# Shaping a minibinder for a DUF7716 protein

Our starting design is a helical minibinder of 75 residues that rests its first and third helices against a DUF7716 domain-containing protein from Burkholderiales. Every structure and outcome here is a computed prediction rather than an experimental result.

Target sequence: MFYKIDDLIELVKCKADREDVYMVYAPNSTDDLYPGMVVYVGDVPDFDEDDNEFFPDFVKSLALEVCYMREHFQDVVDLAYKQKPSASIDEFIKCLNHYAAHDDFLDLH

Starting design: QRSSRSSAREIIREIVQIFLELMARIEAGNKEDVVEKLEELLARAEGIEETKDVKKAFKELLKMIKELLEKKAGQ

Predicted structure:
């Protein structure tokens, strides 16, 4: 599934994604997320007995990188929403980028 | 040469990002101008001559998606 990050944030806020197991992929995992950015939401990698990762064919073909794990994305969005239910999309994205850079949750006012 | 290779990687990543944006529009049912924009994107991708392996894999995927969209657009 292809999502604008804005729409994915809304889906997660409403807890409408909880039955799905997924990862968030992008062409460059080290660049910041930005409003309107489209990400690919796809399956987690499979592993063999030697712990080799097997990413989905679409991810490999386009050389996409893991941008966010589901649980981290959910935790950041949920905590930001709890701190400030009126937070804007920009504020959610700021929290996501802060966590990705610092492994820490940004305080919202 | 290496700086040229680095520049080509950035262009390829930009092209992939634009491709993802077009795929999101298709899933949302917005097919206006999508075939034209995919053709423009493919032309940009075909202009990249950095490495054969990266270019070949990228072209194969774009070809498959273009074929899928031509089937859907030509209904």

Along helix 1, the binder's Val16, Phe19, Leu20, Met23 and Ala24 cover a hydrophobic surface formed by target Phe2, Pro27, Val38, Phe58 and Leu62. Binder Arg13 forms a salt bridge with target Glu65, while binder Gln17 and Glu27 hydrogen-bond to the target backbone at Val38 and Phe2, respectively. Helix 3 leans against target Leu62.

All mutations are in the binder, and each trial starts from the working design, the best one so far.

## Trial 1

Problem: Would you keep or drop a variant combining isoleucine 12 to histidine, lysine 59 to proline and methionine 64 to tyrosine?

Solution: Drop it; predicted binding suffers. None of the original residues steadily touches the target, and the variant cannot be placed reliably. Proline may disrupt helix 3, but this trial cannot separate the mutations.

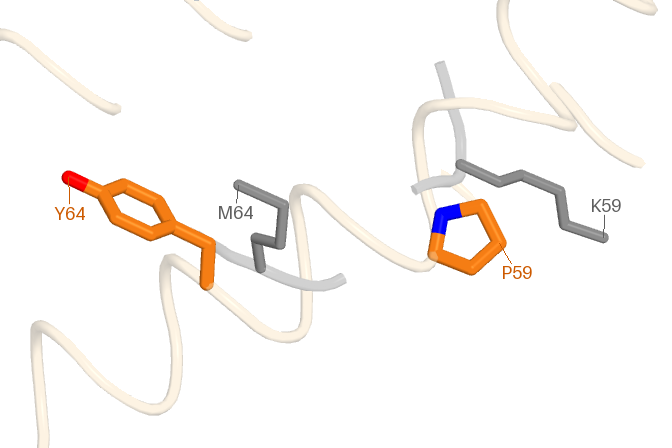
Methionine 64 to tyrosine and lysine 59 to proline are overlaid on the earlier pose, with old side chains gray, new ones orange and no target residue (blue in other close-ups) near enough to draw. Only one of the repeated predictions is pictured each time, with dashes for its possible hydrogen bonds; a bond that most other predictions lack is treated as absent in the text.

## Trial 2

Problem: What do arginine 25 to tyrosine, glutamate 27 to glutamine and leucine 61 to methionine do to affinity?

Solution: They are predicted to raise it, and all three enter the working design. Gln27 preserves the contacts with target Met1 and Phe2, including the backbone hydrogen bond. Met61 still meets target Leu62, and position 25 stays off the interface. These contacts do not explain the gain.

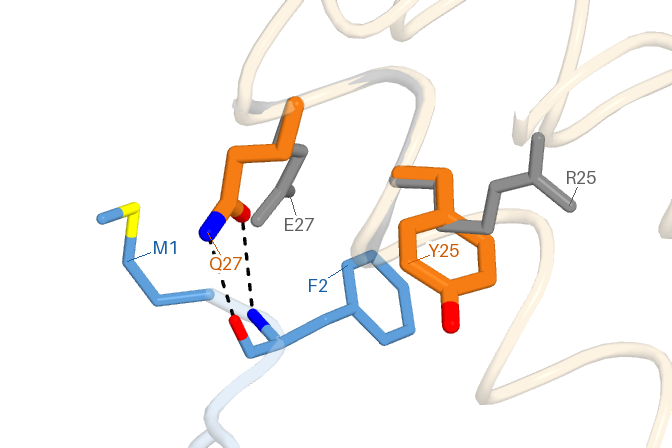
Glutamate 27 to glutamine and arginine 25 to tyrosine appear with target Met1 and Phe2.

## Trial 3

Problem: Is glutamine 27 to lysine likely to hurt the interaction?

Solution: Yes, it is predicted to, so Gln27 stays. Lysine reaches target Met1 but loses both packing and the backbone hydrogen bond at Phe2. Its charged tip seems a poor substitute for glutamine's amide, which can accept hydrogen bonds as well as donate them.

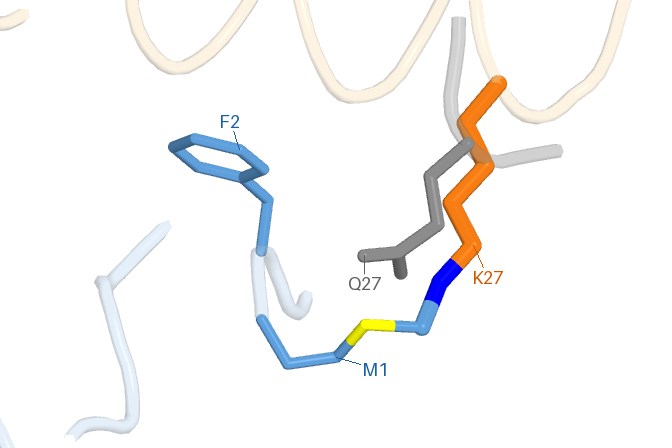
Glutamine 27 to lysine appears with target Met1 and Phe2.

## Trial 4

Problem: Would you keep glutamine 17 to isoleucine, leucine 20 to valine and methionine 23 to tyrosine?

Solution: Drop them; modelled binding suffers. The binder sits differently, and Ile17 cannot supply the hydrogen bond to target Val38. The shorter Val20 loses target Phe2, while Tyr23 trades it for Val38. Any of these changes could contribute.

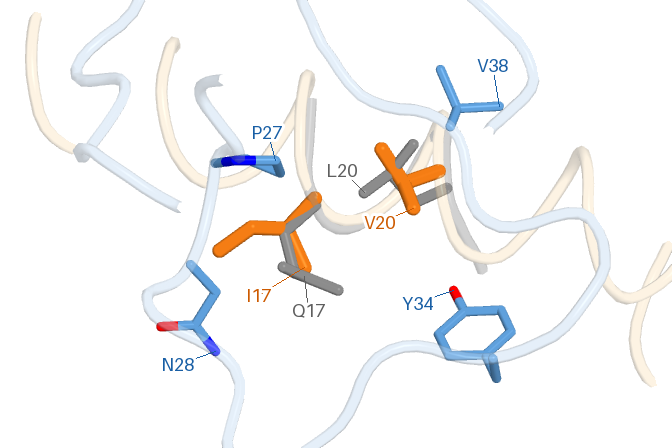
Leucine 20 to valine and glutamine 17 to isoleucine appear with target Pro27, Tyr34 and Val38, the old binder overlaid on the new pose.

## Trial 5

Problem: What does arginine 13 to valine do to affinity?

Solution: It leaves predicted affinity about the same, and Arg13 stays. Valine still touches target Pro27 and Asn28 but gives up the salt bridge to Glu65. That bridge may be worth little, as often happens when water competes for the charges.

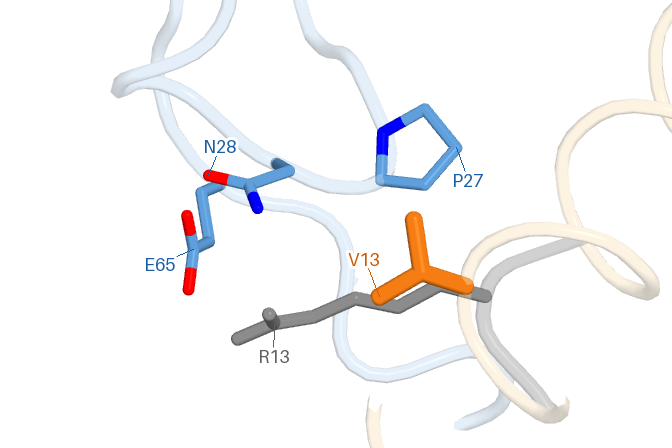
Arginine 13 to valine appears with target Pro27, Asn28 and Glu65.

## Trial 6

Problem: Are glutamine 17 to proline, methionine 23 to leucine and alanine 57 to valine likely to hurt?

Solution: Yes, predicted binding weakens, so they are discarded. Leu23 holds on to target Phe2, but Pro17 loses the hydrogen bond to target Val38, and Val57 makes no lasting contact. Despite some new packing elsewhere, binder Arg13, Phe19 and Glu60 release target Pro27, Phe58 and Ser61, respectively. Proline may be distorting helix 1.

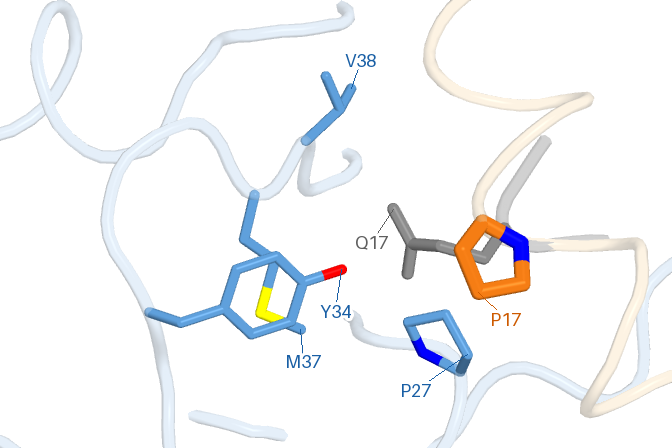
Glutamine 17 to proline appears with target Pro27, Tyr34, Met37 and Val38.

## Trial 7

Problem: Would you keep or drop arginine 13 to alanine?

Solution: Either way; predicted binding hardly shifts, and Arg13 remains. Alanine retains target Pro27 while losing Asn28 and Glu65. As with valine, the long, charged side chain looks dispensable.

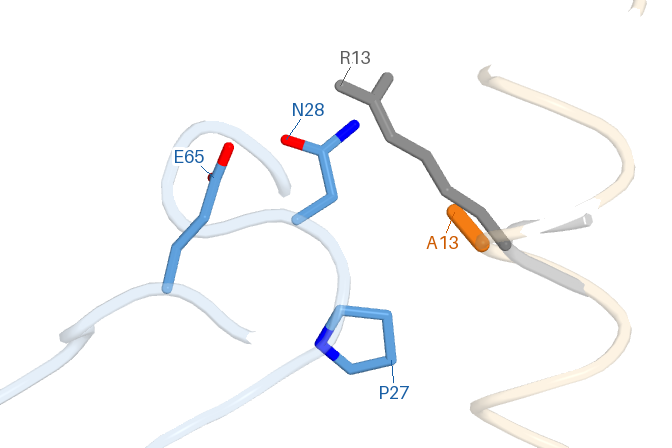
Arginine 13 to alanine appears with target Pro27, Asn28 and Glu65.

## Trial 8

Problem: How do arginine 13 to lysine, leucine 20 to phenylalanine and alanine 24 to methionine affect affinity?

Solution: Computed affinity barely moves, so the working design stands. Phe20 extends to target Val39, Tyr40 and Leu64, and Met24 reaches target Lys4. However, Lys13 keeps only target Asn28, binder Gln17 loses its hydrogen bond, and binder Phe19 leaves target Phe58. Gains and losses may cancel.

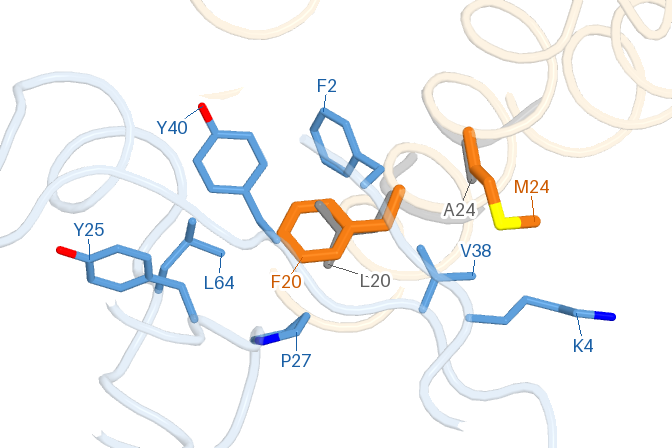
Leucine 20 to phenylalanine and alanine 24 to methionine appear with target residues including Phe2, Lys4, Val38 and Tyr40.

## Trial 9

Problem: Is glutamine 17 to threonine likely to hurt the interaction?

Solution: No, the modelled interaction stays about the same, and Gln17 is retained. The shorter threonine only grazes target Pro27 and Tyr34 and lacks the hydrogen bond to Val38. Losing that bond alone therefore probably does not explain trials 4 and 6.

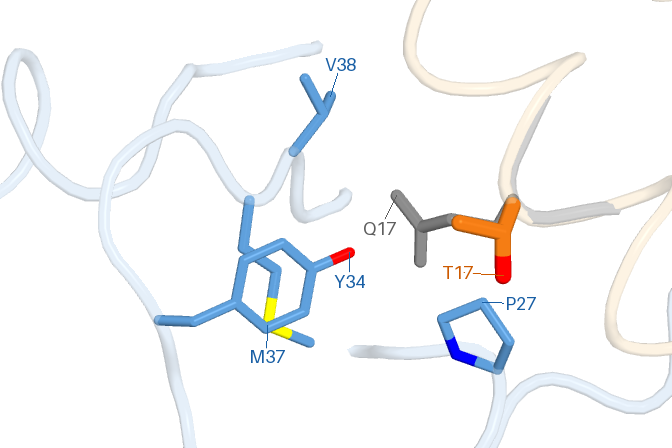
Glutamine 17 to threonine appears with target Pro27, Tyr34, Met37 and Val38.

## Trial 10

Problem: Would you keep or drop methionine 64 to tyrosine on its own?

Solution: Keep it; predicted binding improves greatly, and Tyr64 joins the working design. Like methionine, it lies against target Phe58, but it also touches and hydrogen-bonds to target Ser61. Binder Glu60 gains a hydrogen bond to that serine too, while binder Met61 leaves target Leu62.

An aromatic ring tipped with a hydroxyl seems well suited to a spot where a hydrophobic surface meets a polar side chain. In trial 1, the accompanying mutations apparently masked this benefit.

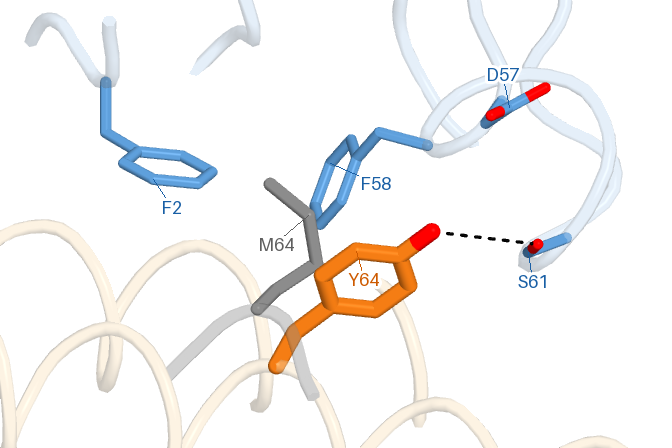
Methionine 64 to tyrosine appears with target Phe2, Asp57, Phe58 and Ser61.

## Trial 11

Problem: What do methionine 23 to phenylalanine, glutamine 27 to tryptophan and tyrosine 64 to leucine do to affinity?

Solution: They sharply reduce predicted affinity and are dropped. Trp27 loses the hydrogen bond to target Phe2. Leu64 loses the one to target Ser61 and trades target Phe58 for Leu62. Phe23 spreads onto target Phe58 and Leu62, but binder Phe19 loses both and Leu20 loses the former. The new hydrophobic contacts seem unable to repay these losses.

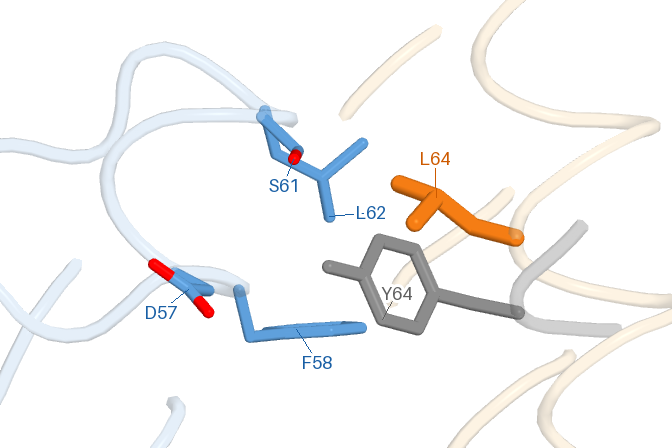
Tyrosine 64 to leucine appears with target Asp57, Phe58, Ser61 and Leu62.

## Trial 12

Problem: Is isoleucine 12 to histidine alone likely to hurt?

Solution: Yes, predicted binding falls steeply, so Ile12 stays. Isoleucine has no lasting target contact, and histidine merely brushes target Leu62 and Ala63. Yet binder Tyr64 loses its hold on target Ser61, while binder Met61 returns to target Leu62. Ile12 may support the packing between the binder's helices, a job that would suit polar histidine poorly.

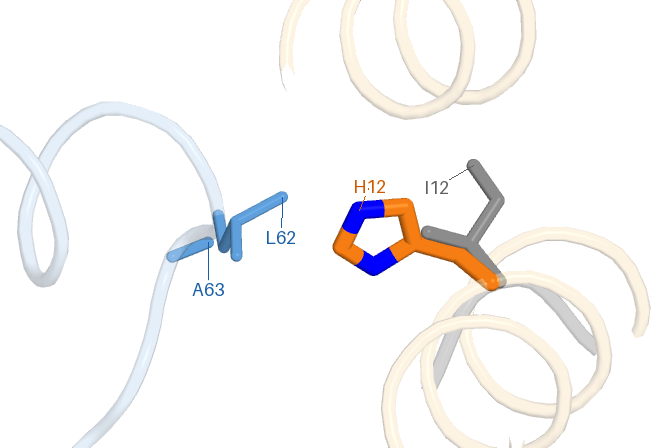
Isoleucine 12 to histidine appears with target Leu62 and Ala63.

## Trial 13

Problem: Would you keep arginine 2 to asparagine, glutamate 36 to alanine and glutamate 60 to threonine?

Solution: Either way; computed binding is much the same, and the working design stands. Positions 2 and 36 remain off the interface. Thr60 touches target Ser61 and Leu62 without glutamate's hydrogen bond, suggesting that bond is optional. Binder Tyr64 loses its packing against the serine but stays hydrogen-bonded to it.

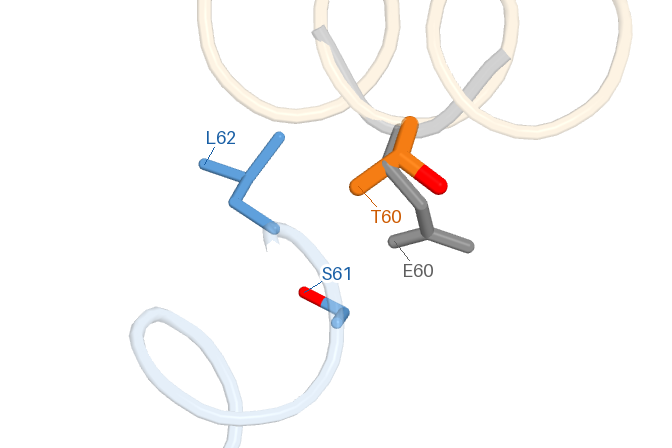
Glutamate 60 to threonine appears with target Ser61 and Leu62.

## Trial 14

Problem: How do valine 16 to phenylalanine, glutamine 17 to leucine and tyrosine 25 to tryptophan affect affinity?

Solution: They greatly reduce predicted affinity, and none is kept. In the working design, Val16 and Gln17 rest against target Pro27, while Tyr25 lies outside the interface. The variant has no reliable placement, so its contacts are unknown. Crowding by the larger Phe16 is one possibility.

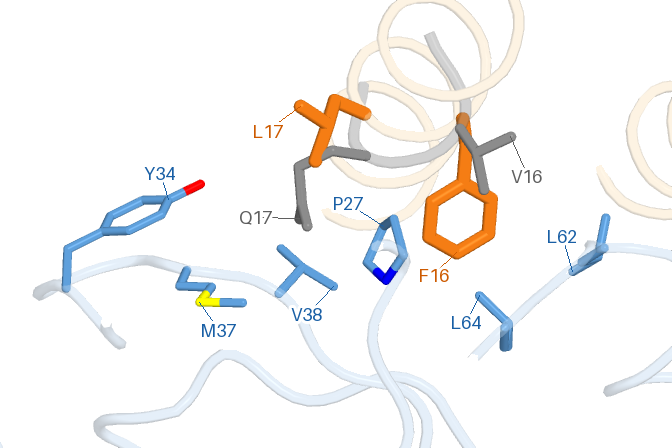
Valine 16 to phenylalanine and glutamine 17 to leucine appear with target residues including Pro27, Val38 and Leu62.

## Trial 15

Problem: Is alanine 24 to leucine likely to hurt the interaction?

Solution: No, the predicted interaction is about the same, and Ala24 stays. Leucine keeps target Val38 and adds Phe2 and Lys4. There seems to be room here, but little reward for filling it.

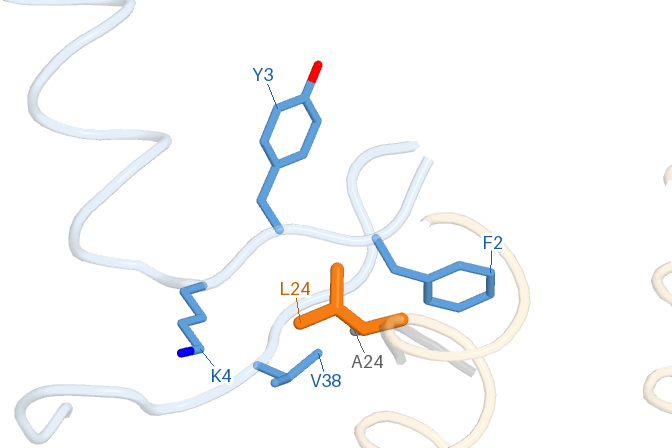
Alanine 24 to leucine appears with target Phe2, Tyr3, Lys4 and Val38.

## Trial 16

Problem: Would you keep or drop valine 16 to histidine?

Solution: Drop it; predicted binding suffers. Histidine retains target Pro27 and adds packing and a backbone hydrogen bond at Leu62, while binder Arg13 loses target Asn28. Fitting a larger, polar ring into this hydrophobic spot may cost more than the bond returns.

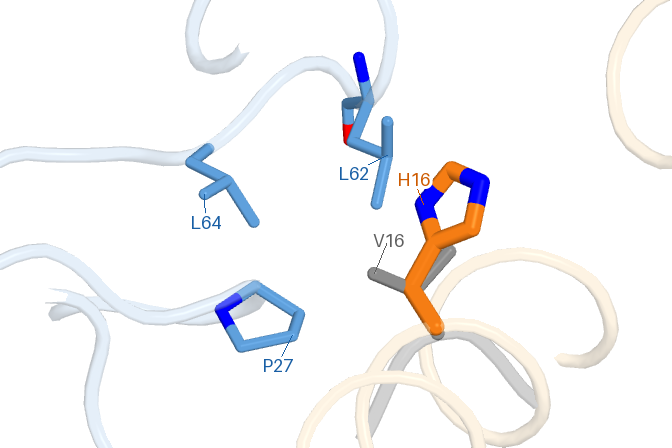
Valine 16 to histidine appears with target Pro27, Leu62 and Leu64.

## What this target wants

The best design comes from trial 10 and is predicted to bind far better than the start, with a confidently modelled interface. It carries arginine 25 to tyrosine, glutamate 27 to glutamine, leucine 61 to methionine and methionine 64 to tyrosine.

Final design: QRSSRSSAREIIREIVQIFLELMAYIQAGNKEDVVEKLEELLARAEGIEETKDVKKAFKEMLKYIKELLEKKAGQ

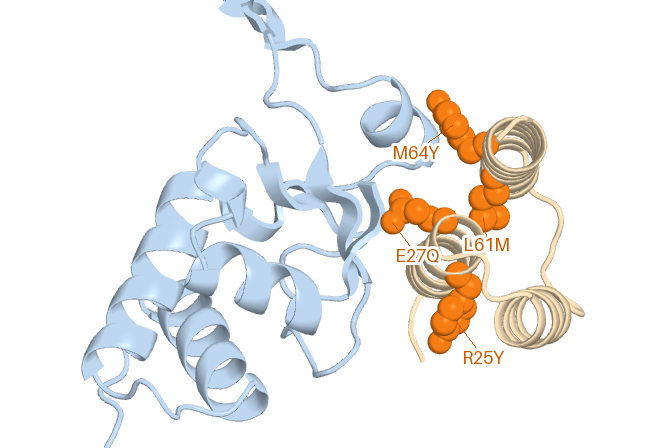
The final complex shows the target in pale blue and the binder in pale orange, with side chains that differ from the start as orange spheres.

The predictions favor a hydrophobic face on helix 1, with binder Val16, Phe19, Leu20 and Met23 covering target Phe2, Pro27, Val38, Phe58 and Leu62. They also favor residues that combine packing with a hydrogen bond: glutamine at binder position 27, reaching the backbone of target Phe2, and especially tyrosine at position 64, meeting target Phe58 and Ser61.

Binder positions 13, 24 and 60 look tolerant, and position 17 accepts threonine. Extra contacts alone do not ensure better predicted binding. The predictions favor keeping position 16 small and nonpolar and preserving Ile12, even though it makes no lasting contact with the target. They argue against histidine at 12 or 16, lysine at 27 and, more tentatively because it only came with other mutations, proline within the binding helices.